# Fitting an antibody to a response regulator receiver domain

This site poses a problem of mixed chemistry. Greasy side chains lie among charged ones and exposed backbone, so an antibody must cover the oily patches while finding partners for any polar groups it buries.

The target is a response regulator receiver domain-containing protein from Pelagibacterium: MDVSAGMLAGKRVLVVEDEVMIAYDVAASLTEAGALVVGPCTTVEQAYTVAQTEEIDVALLDVDVAGREVFPVAEVLDRRRIAFMFYTGRPQRERLTADFAHAPVCTKPVRLETLVEALAVLARVPA

The starting antibody Fv is: VH: QVQLQQWGAGLLKPSETLSLTCGVYGESLAGYIWSWVRQPPGKRLEWIGEIYYRQNPLYHPSLKSRVTISLDMSKNQFSLNLTSVTAADTAVYFCARAEILEGFGFHPWGQGTLVTVSS VL: DIQMTQSPSFVSASVGDRVTITCRASQGVGSLLAWYQQKPGKAPKLVIYAADNLQSGVPSRFSGSGSGTEFTLTISSLQPEDFATYYCQHFYLTTSFGQGTKLEIK

Computed backbone of the complex, before any changes:
Amino acid sequence: MDVSAGMLAGKRVLVVEDEVMIAYDVAASLTEAGALVVGPCTTVEQAYTVAQTEEIDVALLDVDVAGREVFPVAEVLDRRRIAFMFYTGRPQRERLTADFAHAPVCTKPVRLETLVEALAVLARVPA
Amino acid sequence: QVQLQQWGAGLLKPSETLSLTCGVYGESLAGYIWSWVRQPPGKRLEWIGEIYYRQNPLYHPSLKSRVTISLDMSKNQFSLNLTSVTAADTAVYFCARAEILEGFGFHPWGQGTLVTVSS
Amino acid sequence: DIQMTQSPSFVSASVGDRVTITCRASQGVGSLLAWYQQKPGKAPKLVIYAADNLQSGVPSRFSGSGSGTEFTLTISSLQPEDFATYYCQHFYLTTSFGQGTKLEIK
Repeated sequence: MDVSAGMLAGKRVLVVEDEVMIAYDVAASLTEAGALVVGPCTTVEQAYTVAQTEEIDVALLDVDVAGREVFPVAEVLDRRRIAFMFYTGRPQRERLTADFAHAPVCTKPVRLETLVEALAVLARVPA
Repeated sequence: QVQLQQWGAGLLKPSETLSLTCGVYGESLAGYIWSWVRQPPGKRLEWIGEIYYRQNPLYHPSLKSRVTISLDMSKNQFSLNLTSVTAADTAVYFCARAEILEGFGFHPWGQGTLVTVSS
Repeated sequence: DIQMTQSPSFVSASVGDRVTITCRASQGVGSLLAWYQQKPGKAPKLVIYAADNLQSGVPSRFSGSGSGTEFTLTISSLQPEDFATYYCQHFYLTTSFGQGTKLEIK
């Protein structure tokens, strides 16, 4: 990930992902890029609380988290004007195109460099 | 097939406000970064700033005190205001779209508007 | 802010020639780099996005490479319509363009 090193320096990145190995790989890549990882959050309830209270510059959200959909968390982030993108294996969801057309949707799997660069673009505007 | 069409007054006096509008046809403003870029005669392209739906705009530091970029979701348009213009602001002004995923680059562009500030 | 420096500033070449244009960033930009072609009186046209991806509708004689701080645009066999000014542009933190490379017929 040398080409992505430092691209997220000092950015606080919320990660919502319930699959342990995916969460670990994503968090490691973001940390290597200089991010301060918030989470990873493994339930919608945990993520909801974190999204309401923590300093967050940008968020990476799986759509399905421990049997629930992440959309209440996305609604909080929208109200706070925090940019986010979805990273999901199931991108064919009506809510994504109906209510969250403004947020990028990245279908699993992609190269982690792709996620780092997209998050860096989204995080250009301070929260 | 997305098209950008831009309009606004092209001849200004010093101290006036430049005001340009870009209409977006063929897709919604949501989901993309909308930018203004200018090119002074014979010089390089200069990024002015951008706006992304539900986010605060981001401006070039040298212009941030004079520039405002806004979205109008109901008209599917975005705009540029640049206050207190001088001859140094004479340029062709372009609006442009950028994607966040796949295709980090400006495409399409508006047709360009020559703005001349008389001395 | 990130400075983008293109070299050469000017190329004189013949139809059929291979041309390489270099763009250097003052700090790393990952793959967040694009190349544009601009003809007089026209808006720029995207040629390469994300450092090495060919934009739809652009001829395959164009290619991009590089990452981090050093990038190249290559035109493998120049055609008459390729004579133009070329700009690189980064999309990291803020956005800025290189000073341009004017490609003229010899």

All structures here are computed, and each gain or loss in binding is a prediction that no experiment has checked. Numbering runs sequentially along each chain, rather than following an antibody scheme. Antibody residues are marked heavy or light, and all others belong to the target. Each mutant is built on and compared with the incumbent, the best design so far.

## 1. What comes of heavy glutamine 55 to glycine and light threonine 95 to serine?

Prediction: a loss. In CDR-H2, heavy Gln55 rests on Ala83 and uses its backbone to hydrogen-bond with Arg81, whereas glycine only grazes the target. In CDR-L3, serine drops the hydrogen bond from light Thr95 to Arg124. Either missing anchor could be responsible.

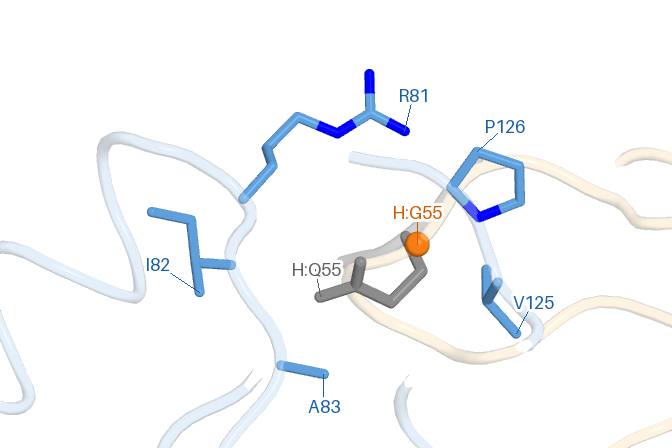
Heavy glutamine 55 to glycine near Arg81, Ala83 and Val125, with the old side chain gray, the new orange and target residues blue. Here and below, any dashes link polar atoms that lie close in one sampled model; the text follows the consensus of the predictions, so the two can differ.

## 2. How do heavy asparagine 56 to histidine and heavy leucine 101 to arginine fare?

Prediction: the pair brings a loss. Histidine turns a glancing contact with Arg81 into a hydrogen bond, but heavy Gln55 loses its own bond there. In CDR-H3, arginine keeps leucine's contact with Pro104 and adds Val105, possibly at the cost of putting charge on a greasy patch.

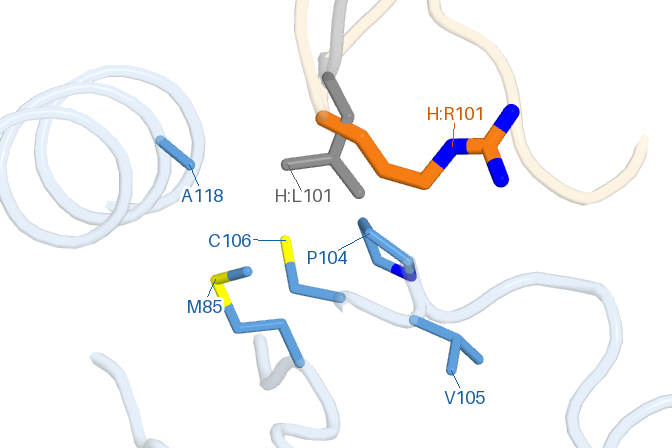
Heavy leucine 101 to arginine beside Pro104 and Val105.

## 3. What about heavy tyrosine 53 to arginine with light phenylalanine 91 to glutamine?

Prediction: a loss results. Arginine still lies against His102, adding a hydrogen bond to it and a salt bridge to Asp78. Glutamine bonds to Arg124 through its backbone but gives up the ring's contact with Val121, and heavy Gln55 leaves Arg81 and Ala83. The new polar bonds may not repay the lost packing.

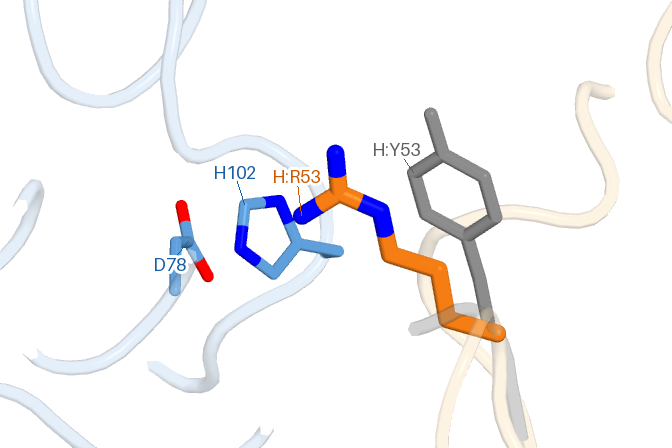
Heavy tyrosine 53 to arginine beside Asp78 and His102.

## 4. What follows from heavy glutamine 55 to aspartate and light glycine 30 to leucine?

Prediction: a large loss. The mutant cannot be placed reliably on the target, so contacts offer no explanation. Aspartate brings charge to a position beside Ala83, while leucine might crowd CDR-L1 where glycine skims Val3, Met7 and Glu117.

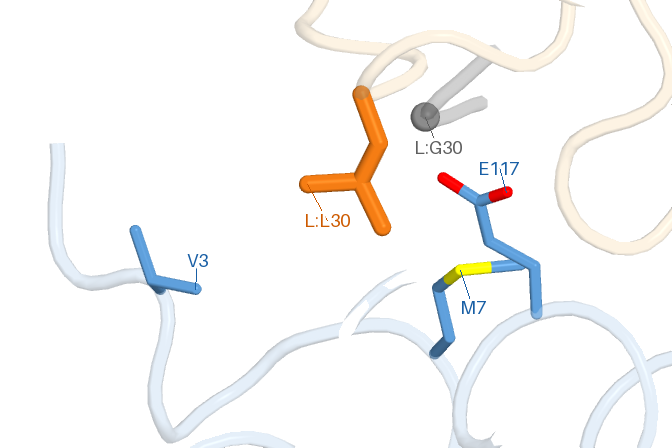
Light glycine 30 to leucine near Val3, Met7 and Glu117.

## 5. How do light serine 31 to tyrosine and light leucine 93 to aspartate compare?

Prediction: they register a loss. Both positions keep their backbone hydrogen bonds, to Glu117 and Arg124 respectively, and tyrosine adds packing on Val3 and Glu117. Aspartate forms no salt bridge with Arg124, and heavy Gln55 loses its bond to Arg81, but the cause remains unclear.

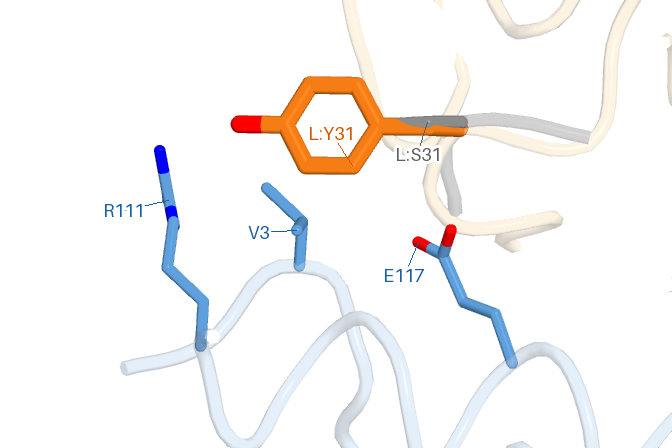
Light serine 31 to tyrosine beside Val3 and Glu117.

## 6. What happens with heavy arginine 54 to glycine and light leucine 32 to phenylalanine?

Prediction: this is a loss. Glycine gives up arginine's packing on Asp78 and His102. Phenylalanine meets the same Met7, Glu117 and Val121 as leucine, so its bulk may offer little in return.

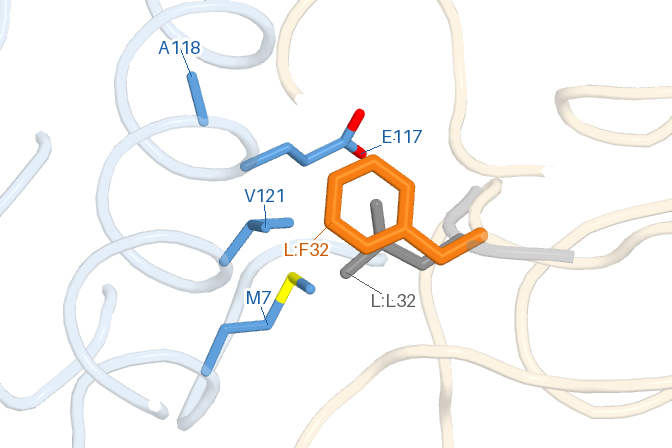
Light leucine 32 to phenylalanine among Met7, Glu117 and Val121.

## 7. Where do heavy tyrosine 53 to arginine and heavy leucine 101 to glutamate lead?

Prediction: to a large loss. Arginine again bonds with Asp78 and His102, and heavy Gln55 again leaves Arg81 and Ala83. Glutamate stays on Pro104 and hydrogen-bonds to the Val105 backbone. Both charges tried at heavy 101 accompany losses, suggesting a nonpolar preference, though neither is tested alone.

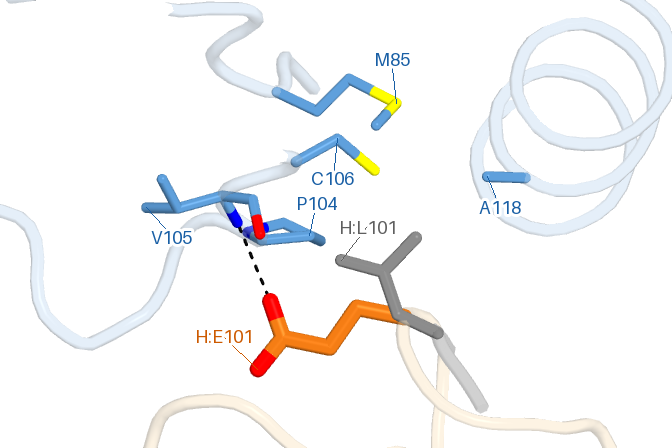
Heavy leucine 101 to glutamate beside Pro104 and Val105.

## 8. What do heavy glutamate 99 to glycine and light leucine 33 to phenylalanine do?

Prediction: a gain, and both changes enter the incumbent. Neither position, in CDR-H3 and CDR-L1 respectively, holds a steady target contact before or after. Any benefit is presumably indirect, perhaps through loop shape or internal packing.

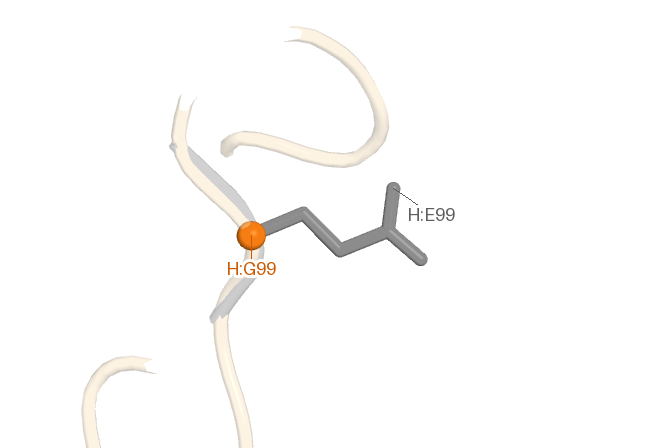
Heavy glutamate 99 to glycine, with no target residue near enough to draw.

## 9. What is the effect of heavy glutamine 55 to tyrosine?

Prediction: this single change yields a gain and is kept. In the incumbent, glutamine bonds to the Arg81 backbone and touches Ala83 and Val125. Tyrosine forgoes the bond and spreads across Arg81, Ile82, Ala83 and Val125, while heavy Asn56 gains a bond to the Ala127 backbone and heavy Leu58 reaches Pro126. A broad ring seems well suited to this largely nonpolar surface.

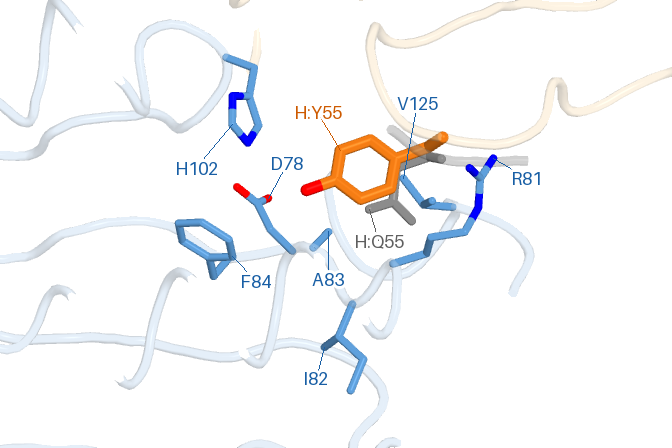
Heavy glutamine 55 to tyrosine near Arg81, Ile82, Ala83 and Val125.

## 10. How do heavy tyrosine 53 to phenylalanine and light leucine 32 to lysine perform?

Prediction: together they give a loss. Phenylalanine firms up a faint contact with His102. Lysine forms a salt bridge with Glu117 but abandons leucine's hold on Met7 and Val121, and light Ser31 loses a hydrogen bond to Glu117. An exposed ion pair may be poor compensation for that nonpolar cover.

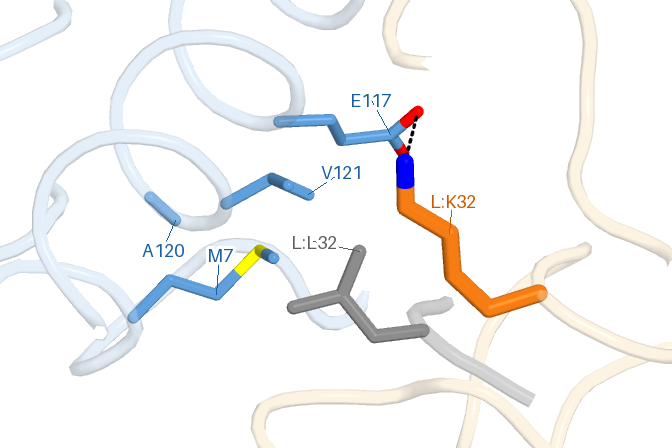
Light leucine 32 to lysine near Met7, Glu117 and Val121.

## 11. What comes of heavy alanine 98 to glycine and heavy phenylalanine 104 to lysine?

Prediction: a gain carries both into the incumbent. Heavy Phe104 touches Val121 in the starting design, but by now neither CDR-H3 position has a steady target contact, and the replacements add none. Heavy Ile100 and heavy Leu101 even lose Ala118 and Cys106, respectively, so contacts do not explain the result.

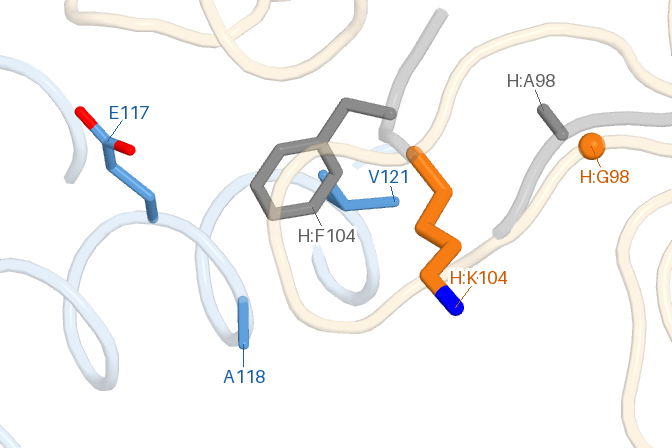
Heavy phenylalanine 104 to lysine and heavy alanine 98 to glycine, with Glu117, Ala118 and Val121.

## 12. What about heavy tyrosine 52 to tryptophan with light tyrosine 92 to tryptophan?

Prediction: the outcome is a loss. Heavy Trp52 retains Leu122 and the bond to the His102 backbone, trading packing on His102 for Ala83 and Val125. Light Trp92 holds Met7 but loses Ala120 and the bond to the Gly6 backbone. Tyrosine's ring and hydroxyl may fit one or both spots more closely.

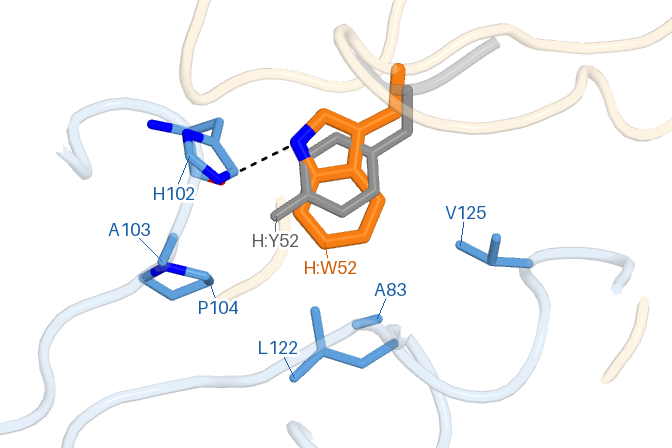
Heavy tyrosine 52 to tryptophan among Ala83, His102, Leu122 and Val125.

## 13. What does heavy proline 57 to leucine do?

Prediction: it produces a loss. Proline only brushes Pro126, and leucine finds no steady partner. Heavy Tyr55 shifts from Val125 toward Asp78 and His102, and heavy Asn56 loses its bond to Ala127. Proline's rigid ring probably helps position these CDR-H2 neighbors.

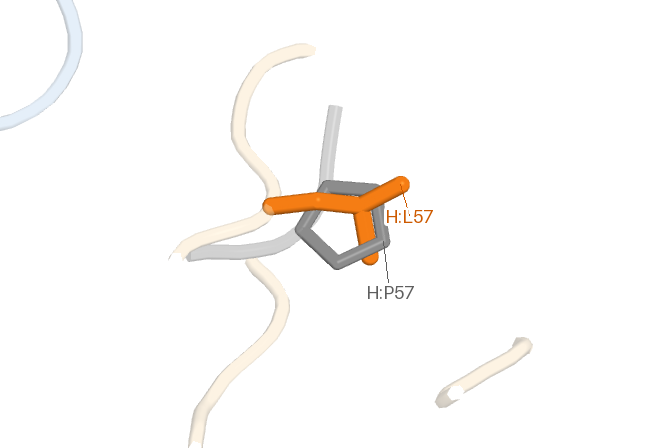
Heavy proline 57 to leucine, with no target residue near enough to draw.

## 14. How do heavy glycine 31 to phenylalanine and heavy arginine 54 to tyrosine fare?

Prediction: the mutant shows a loss. In CDR-H1, phenylalanine settles on Ala101, which glycine merely skims. Tyrosine, like the incumbent's arginine, hardly reaches Arg81. Light Tyr92 loses Ala120, but these small shifts give no clear explanation.

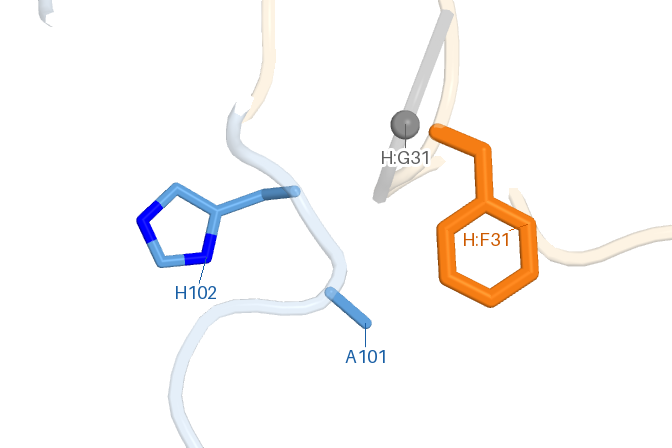
Heavy glycine 31 to phenylalanine beside Ala101 and His102.

## 15. What follows from heavy tyrosine 53 to arginine and heavy tyrosine 55 to leucine?

Prediction: the loss is large. Arginine only grazes His102, where tyrosine packs, and this time makes no salt bridge. Leucine keeps Arg81, Ala83 and Val125 but misses Ile82, and heavy Asn56 leaves Pro126. Removing two rings plausibly weakens the fit of CDR-H2.

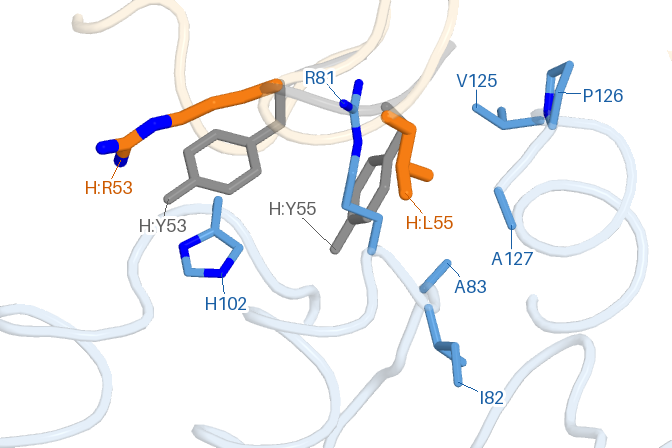
Heavy tyrosine 55 to leucine and heavy tyrosine 53 to arginine near Arg81, Ile82, Ala83, His102 and Val125.

## What this target wants

The best design is mutant 11, a large predicted gain over the start, with a confidently modelled interface. It carries heavy Tyr55, Gly98, Gly99 and Lys104, plus light Phe33.

Its sequence is: VH: QVQLQQWGAGLLKPSETLSLTCGVYGESLAGYIWSWVRQPPGKRLEWIGEIYYRYNPLYHPSLKSRVTISLDMSKNQFSLNLTSVTAADTAVYFCARGGILEGKGFHPWGQGTLVTVSS VL: DIQMTQSPSFVSASVGDRVTITCRASQGVGSLFAWYQQKPGKAPKLVIYAADNLQSGVPSRFSGSGSGTEFTLTISSLQPEDFATYYCQHFYLTTSFGQGTKLEIK

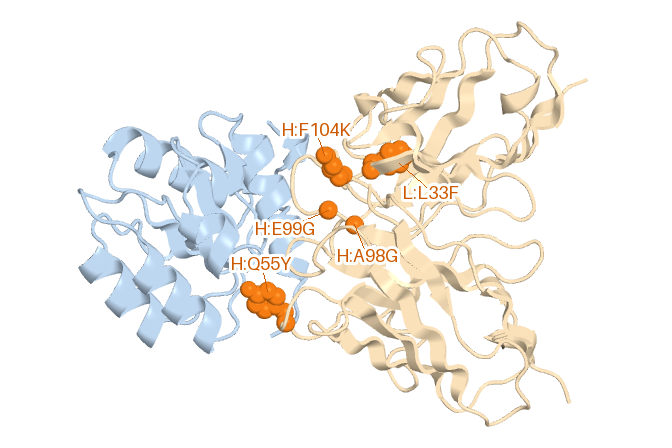
The final complex, with the target pale blue, the antibody pale orange and changed side chains as orange spheres.

The predictions favor an aromatic CDR-H2, with heavy Tyr52 and Tyr53 at His102 and heavy Tyr55 across Arg81, Ile82, Ala83 and Val125. Heavy Pro57 appears to support that loop. Nonpolar side chains carry the center: heavy Ile100 and Leu101 on Pro104, and light Leu32 and Phe91 on Val121. Polar anchors complete the modelled interface, with heavy Glu50 and light Thr95 holding Arg124, light Ser31 bonding to Glu117, and light Tyr92 bonding to the backbone of Gly6 and Met7.

The predictions discourage trading packing for charge at heavy 53, heavy 101 or light 32, and enlarging heavy 52 or light 92 to tryptophan, although those changes are only tested in pairs. They also favor exploring loop positions that make no steady target contact, which account for all the retained changes except heavy Tyr55.